# Mutating a minibinder against a Rhodococcus receiver domain protein

The target is a cyclic-phosphate processing receiver domain-containing protein from Rhodococcus, possibly one domain of it.

Target sequence: MKLFVDDERPAPDGWVLRMTAEAAIETLRTRRLLRQPIDCLSLDHDLGYATDTVMPVLYWMQKYNFWPVELYVHTANEDGEEVMLGFIEAHAPAGTLKGYGCNFWGTCKSDSIDRHWVQGINHRVS

Starting minibinder: MITVEIEVVKSKSDLMDKLIDKSDEIYEEGGDELLKILVVLVLEFEVPEEEKDGFTDVTLVLDGNTATLTATSADGSTTRTLTVSKADQ

A model of the two together, with the target as the first chain:
Amino acid sequence: MKLFVDDERPAPDGWVLRMTAEAAIETLRTRRLLRQPIDCLSLDHDLGYATDTVMPVLYWMQKYNFWPVELYVHTANEDGEEVMLGFIEAHAPAGTLKGYGCNFWGTCKSDSIDRHWVQGINHRVS
Amino acid sequence: MITVEIEVVKSKSDLMDKLIDKSDEIYEEGGDELLKILVVLVLEFEVPEEEKDGFTDVTLVLDGNTATLTATSADGSTTRTLTVSKADQ
Repeated sequence: MKLFVDDERPAPDGWVLRMTAEAAIETLRTRRLLRQPIDCLSLDHDLGYATDTVMPVLYWMQKYNFWPVELYVHTANEDGEEVMLGFIEAHAPAGTLKGYGCNFWGTCKSDSIDRHWVQGINHRVS
Repeated sequence: MITVEIEVVKSKSDLMDKLIDKSDEIYEEGGDELLKILVVLVLEFEVPEEEKDGFTDVTLVLDGNTATLTATSADGSTTRTLTVSKADQ
């Protein structure tokens, strides 16, 4: 399964769209209970007009130690991006984060593509 | 056959998270088929508006073909039972 979490941008072809953190977590819960992986997960930070963010998805994944094979962050929020990348570096298995950047997948036609591929492996200090 | 007892369940989401902690034990009992039956049961599980404090003493009995959930309201006044089996799939 390829899962795209964003309240505004279209999902890439072949990706499942979820527009809220709670809807994304519900999908993750079902996959985890069935012991079925998420192959690709791509996350925006801001999921609405209020203070709603994607951070609860990251907190859930840490709590249950259930991570996608490939993780991406596709947000225009630079401060939110920094928080997400730091969280993923601290808690995800090494090599989970594959890329990040605003409009990373190019599905928002009004925005420029900002695409950064991760070459390094996230290391956890024990 | 295994029995899973859960002290408090306030929502479908809460039930599912607590069952994730037991998923290895459930898999050992009935494999992927029992997990699929369990997901169907949990997706049908609802916390009614009148049970806003959730359920206590939630018991899940799992056989390779059947999952039965019994839940008692927080005040002990009602008991609900939900059964899903492979034959009903």

All structures and binding outcomes here are in silico predictions, not measurements.

## 1. What does D17F do to the starting binder?

Prediction: D17F underperforms the start by a wide margin in silico. The binder's D17, on helix 1, forms a salt bridge with target R29, hydrogen-bonds to target W60 and rests against R29 and Y64. With phenylalanine there, the complex cannot be modelled reliably. A bulky ring can make neither polar bond, which probably explains the loss. The start remains the incumbent, the best design so far.

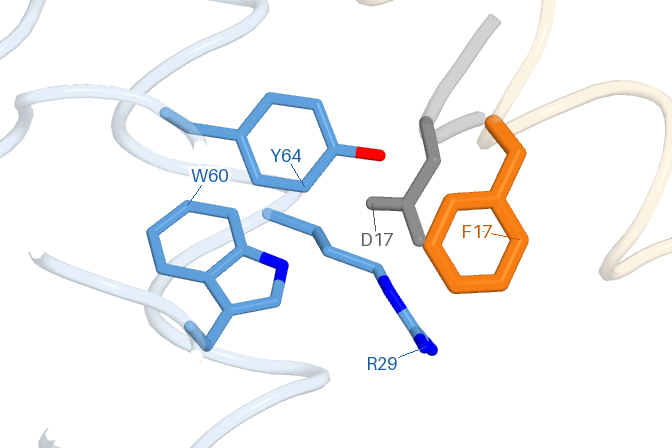
D17F beside target R29, W60 and Y64, with the old side chain gray, the new one orange and target residues blue. Here and below, any dashes link polar atoms that lie close in one sampled model; only those that persist from model to model count as bonds in the text.

## 2. How does M16E+D17T+K36R fare?

Prediction: The combination is expected to weaken binding severely and is dropped. In the incumbent, binder M16 lies against target R29 and T30, while K36, on helix 2, only grazes target L34. The variant has no dependable pose. Threonine cannot replace the charge of D17, and glutamate makes a nonpolar contact residue charged, but their effects cannot be separated from each other or from K36R.

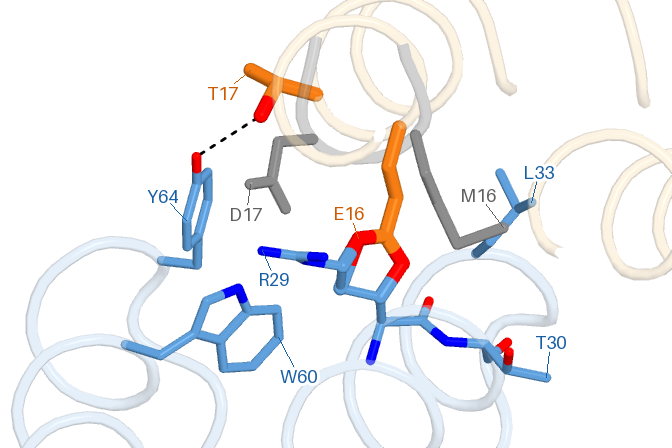
D17T and M16E with target R29, T30, L33, W60 and Y64.

## 3. What happens with S23E+K36D+V39A?

Prediction: This design falls far below the incumbent in silico. Binder S23, on helix 1, hydrogen-bonds to target R32, and binder V39, on helix 2, sits against target L33 and L34. No convincing complex emerges after the changes. Alanine would cover less of those leucines, and K36D puts an acid beside them, although S23E may also contribute.

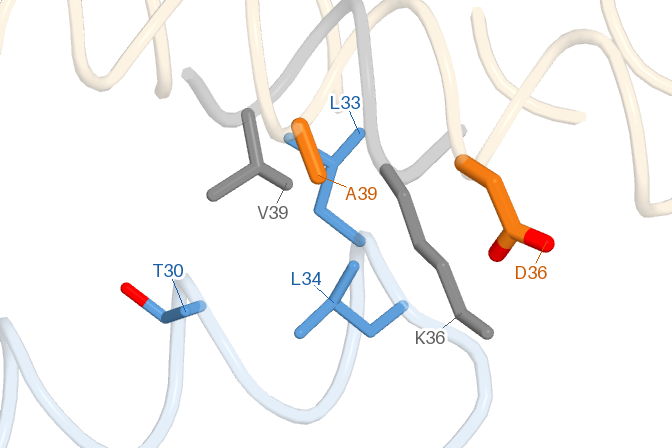
V39A and K36D near target T30, L33 and L34.

## 4. Where does M16S+D24E+L35N land?

Prediction: It underperforms in silico and is set aside. The incumbent uses D24, on helix 1, for a salt bridge to target R35, and L35, on helix 2, to contact target L34 and R35. The variant's placement is uncertain. D24E preserves the charge, so the likelier cause is trading hydrophobic M16 and L35 for smaller polar residues, though no mutation is tested alone.

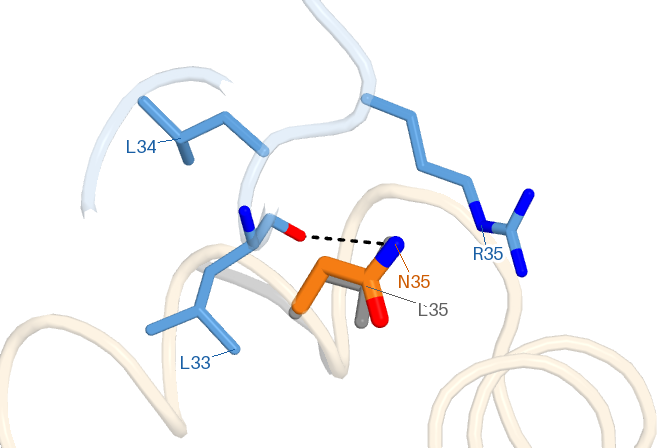
L35N beside target L33, L34 and R35.

## 5. What follows from S13P+L19V+K36Y?

Prediction: A large weakening of binding is predicted, and the incumbent stays. On helix 1, binder S13 hydrogen-bonds to target R29 and L19 just reaches target L33. The variant yields no trustworthy pose. Proline lacks a hydroxyl and valine suits helices less well than leucine, but the bulky tyrosine at 36 could also be responsible.

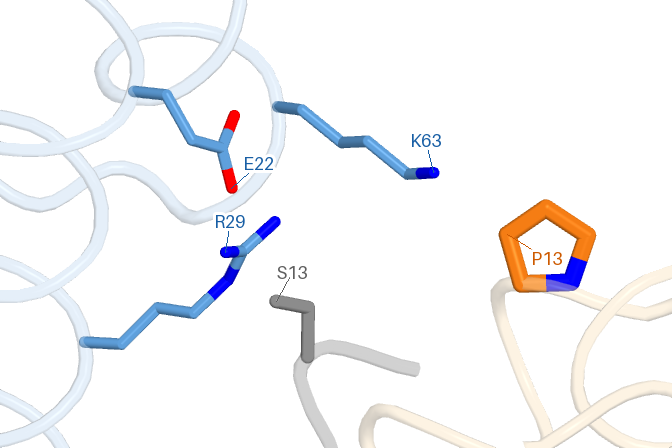
S13P with target E22, R29 and K63, the variant laid onto the earlier design's pose.

## 6. What is the effect of N65D?

Prediction: N65D outperforms the start in silico and becomes the incumbent. This binder loop position makes no lasting target contact as either asparagine or aspartate. Elsewhere, the bond from binder S13 to target R29 disappears. Added negative charge might suit the arginine-rich site from a distance, but the contacts do not explain the gain.

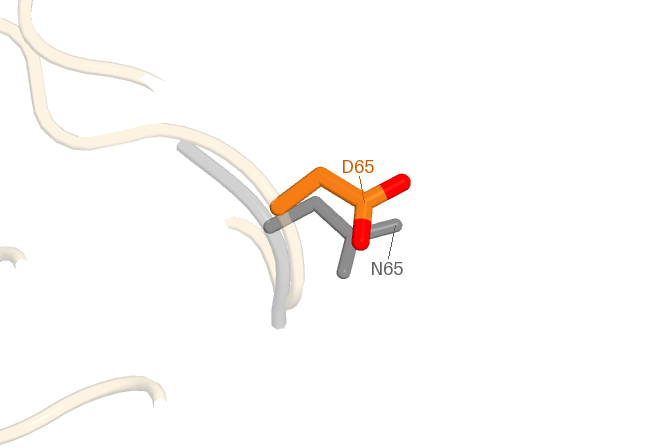
N65D, with no target residue close enough to draw.

## 7. How does the incumbent respond to S23G?

Prediction: S23G is predicted to weaken binding and is not kept. Glycine gives up the binder's hydrogen bond from position 23 to target R32 and makes no steady contact in its place. The bond from S13 to target R29 returns without making up the difference. Both the missing hydroxyl and glycine's tendency to loosen a helix are plausible causes.

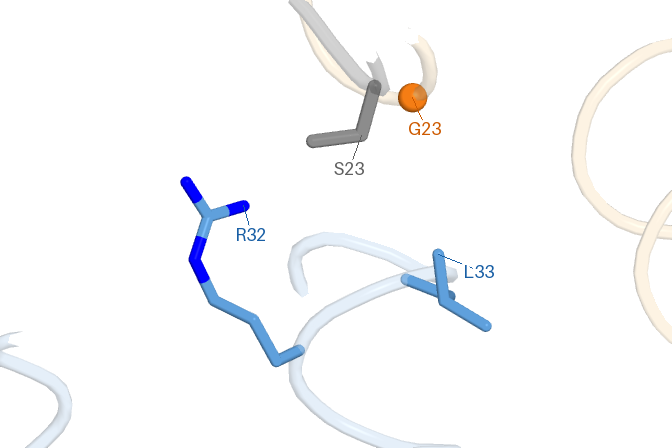
S23G next to target R32 and L33.

## 8. What does I6V bring?

Prediction: I6V performs about level with the incumbent in silico and is not adopted. Neither residue at this position on the binder's first strand stays in touch with the target, so removing a methyl group appears to be tolerated. The bond from binder S13 to target R29 reappears here too, with no evident benefit.

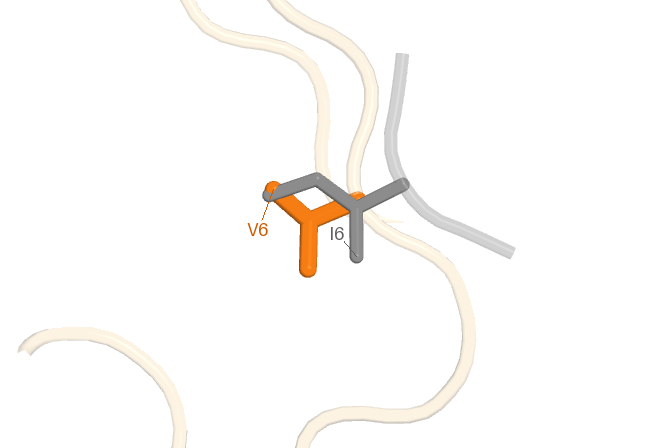
I6V, with no target residue near enough to show.

## 9. How does L43N+E51M+D57S compare?

Prediction: This design outperforms the incumbent by a wide margin in silico and replaces it, carrying N65D along. The binder positions lie in helix 2, a loop and strand 2, respectively, and none holds a target contact before or after.

The interface shifts nonetheless. Binder L19 and L35 now press against target L33, and M16 leaves T30 and lies against R29 and L33. S13 hydrogen-bonds to target E26 and R29. The mutations may let the helices settle more snugly around L33, but none can be credited individually. Since the design also sheds acidic residues, overall negative charge is an unlikely guide to performance.

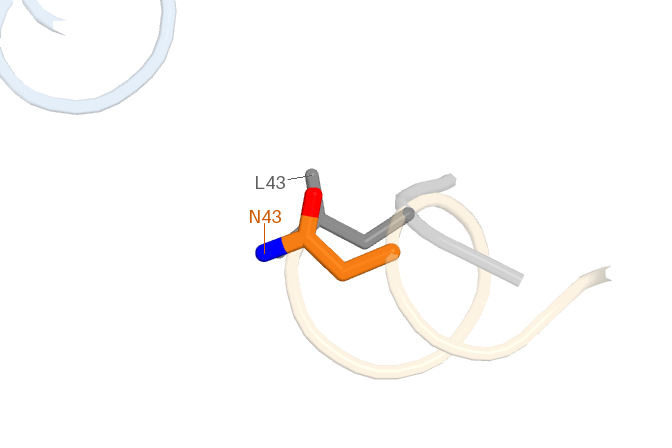
L43N, with no target residue within drawing range.

## 10. What comes of S13D?

Prediction: Binding is predicted to weaken, so serine stays. Binder S13 hydrogen-bonds to both target E26 and R29. Aspartate rests against R29 and forms a salt bridge with it, but loses the bond to E26. A hydroxyl can serve an acid and a base together, whereas a carboxylate is probably repelled by E26. A new salt bridge has to be judged along with its neighbors.

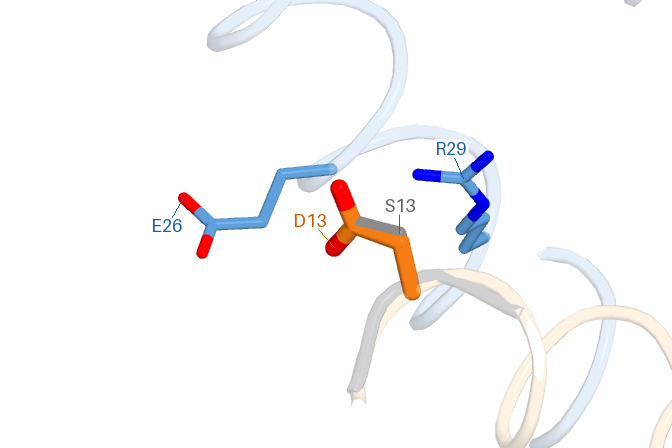
S13D with target E26 and R29.

## 11. What difference does R80N make?

Prediction: R80N underperforms in silico and is discarded. Position 80, on the binder's fourth strand, has no persistent target contact in either form, so the contacts offer no explanation. Asparagine is less favorable in strands than arginine, which makes an effect on the fold conceivable.

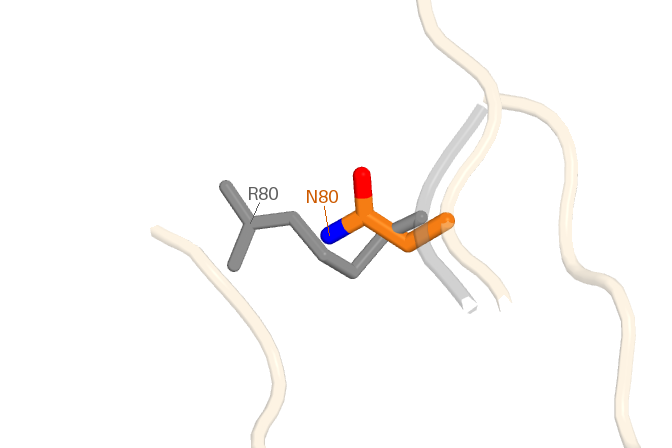
R80N, with no target residue close enough to appear.

## 12. How does D17E+I20T+K36L turn out?

Prediction: It trails the incumbent heavily in silico. Binder I20, on helix 1, nestles among target R29, R32, L33, W60 and Y64, and K36 now lies against target L34. The variant finds no reliable pose. Threonine would put a hydroxyl among aromatic rings and hydrocarbon chains, while glutamate keeps the charge of D17 but moves it outward. Either could disturb the center of the site, and K36L cannot be excluded.

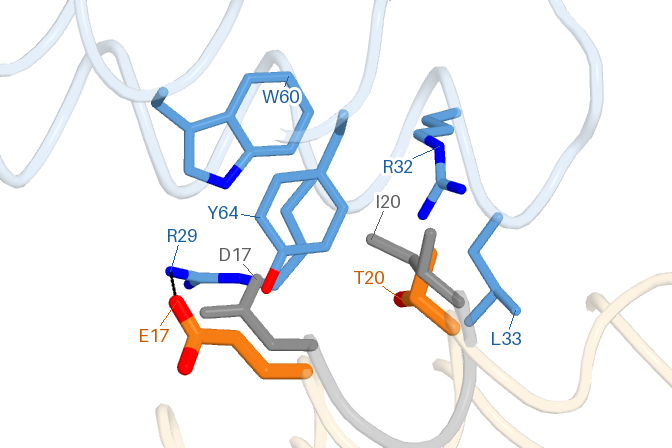
I20T and D17E among target R29, R32, L33, W60 and Y64.

## 13. What is the outcome of V8K+S13A+L69I?

Prediction: Predicted binding is essentially unchanged, and the incumbent is retained. Binder positions 8, in a loop, and 69, in strand 3, stay clear of the target. Alanine at 13 loses the hydrogen bonds to target E26 and R29 and only brushes R29. Unless the other mutations compensate, those bonds are dispensable. The S13D penalty then seems to come more from the added charge than from the missing hydroxyl.

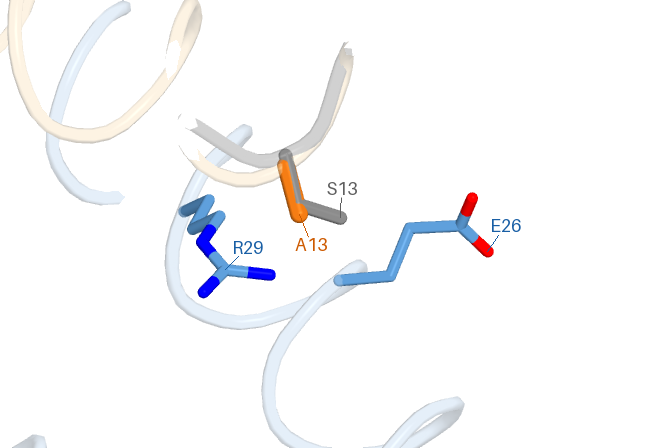
S13A beside target E26 and R29.

## 14. What does M16I change?

Prediction: M16I is predicted to weaken binding sharply and is rejected. The binder's methionine reaches target R29 and L33, but isoleucine keeps only R29. Binder L19 and L35 also lose L33, and K36 loses target L34, although L38 picks up L33. Hydrophobicity alone seems insufficient: a long, flexible chain may fit where a shorter one branched near the backbone unsettles the surrounding packing.

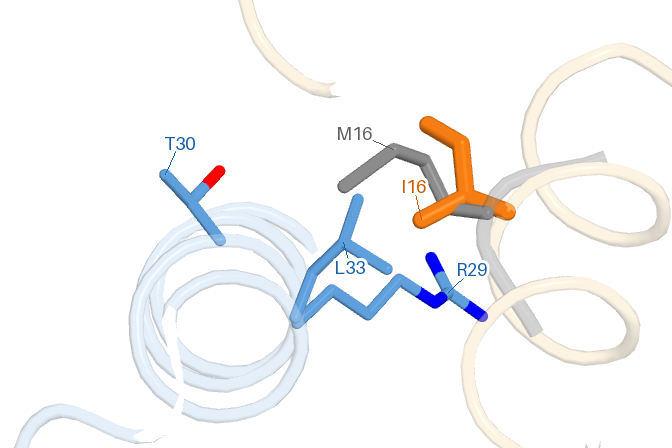
M16I with target R29, T30 and L33.

## 15. How does Y27K perform?

Prediction: Y27K underperforms in silico, so tyrosine remains. Binder Y27, on helix 1, lies against target R35, which lysine hardly reaches. Binder L35 also loses R35, while S23 switches its hydrogen bonding from target R32 to R35, partly through the backbone. An aromatic ring offers arginine a favorable surface, whereas lysine probably repels it.

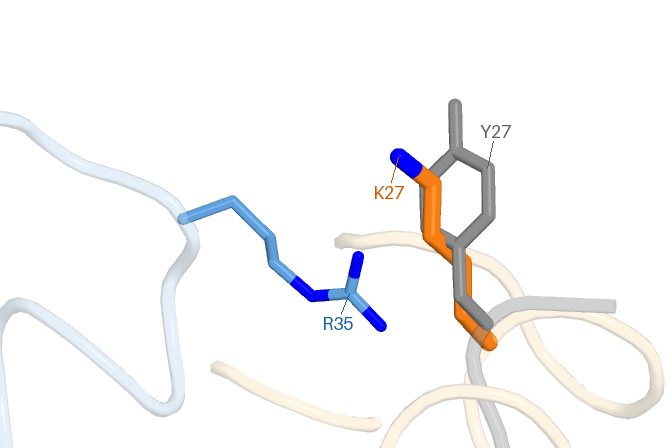
Y27K next to target R35.

## 16. What results from M16F+D17T+L19M?

Prediction: A steep loss of binding is predicted, and the incumbent stands. The variant cannot be placed with confidence. Binder M16 and L19, which both cover target L33, change shape, and D17T again removes the charge that pairs with target R29. Every design replacing D17 has fared very poorly, so that mutation is a reasonable suspect, but the rigid ring at 16 may also fit badly.

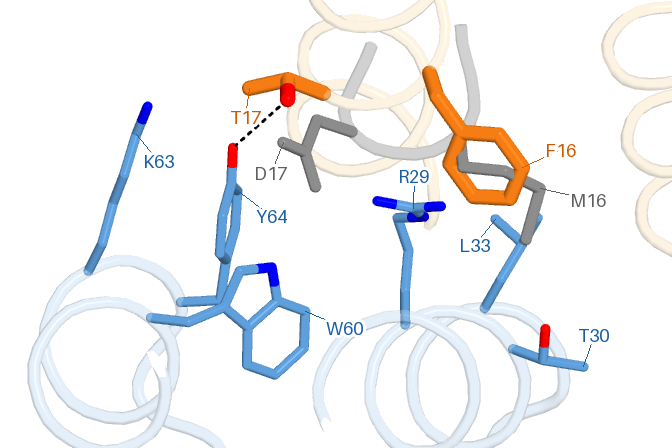
D17T and M16F with target R29, T30, L33, W60, K63 and Y64.

## 17. What does S13D+K36P+A87D do?

Prediction: It underperforms greatly in silico and is not carried forward. Binder D13 only skims target Y64, P36 still contacts target L34, and loop position 87 remains off the interface.

Elsewhere, binder D17 loses its packing and salt bridge with target R29 and gains a hydrogen bond to Y64, while M16 loses target L33. Binder D24 pairs with target R32, and V39 reaches T30. S13D is already unfavorable alone, and a proline in helix 2 may add to the rearrangement, though the role of A87D is unknown.

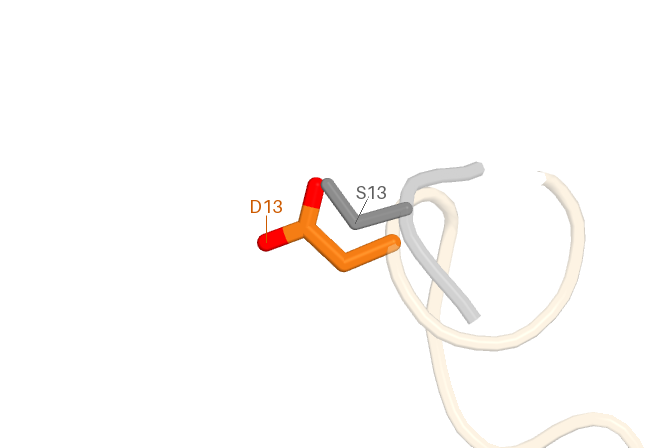
S13D, with the old binder laid onto the new pose and no target residue close enough to draw.

## What does this target want from a binder?

The best design overall is design 9, which carries L43N+E51M+D57S+N65D and far outperforms the start in silico, with a confidently modelled interface.

Final minibinder: MITVEIEVVKSKSDLMDKLIDKSDEIYEEGGDELLKILVVLVNEFEVPEEMKDGFTSVTLVLDGDTATLTATSADGSTTRTLTVSKADQ

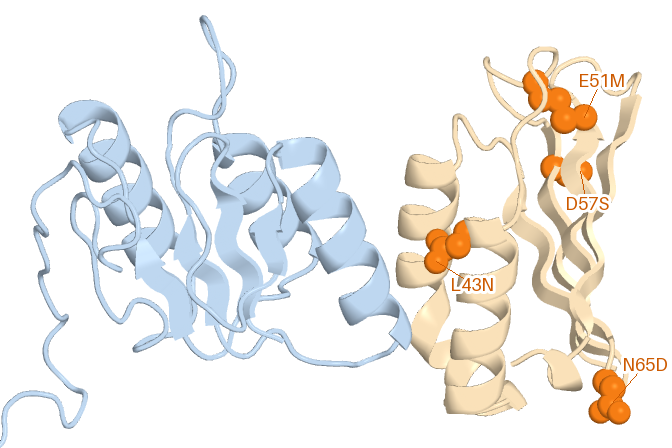
The final complex, with the target pale blue, the binder pale orange and side chains that differ from the start as orange spheres.

The predictions favor keeping the interface residues of the binder's first two helices. Position 17 suits an aspartate that pairs with target R29 and hydrogen-bonds to W60. Beside it, hydrophobic I20 sits among target R29, R32, L33, W60 and Y64. A flexible methionine at 16 joins L19, L35 and V39 around target L33, while V39 and K36 meet L34. Apart from M16, the support for these packing residues comes from contacts and combined mutations.

Toward the edges, the predictions favor serine at 23 for target R32, an aromatic residue at 27 for target R35, and a small, uncharged residue at 13.

They disfavor replacing D17, isoleucine at 16, aspartate at 13 near target E26, glycine at 23, lysine at 27 and, less certainly, helix prolines or polar residues in the hydrophobic patch. All the predicted gains come from positions outside the interface, so these are worth exploring, though R80N shows that such changes can also carry a cost.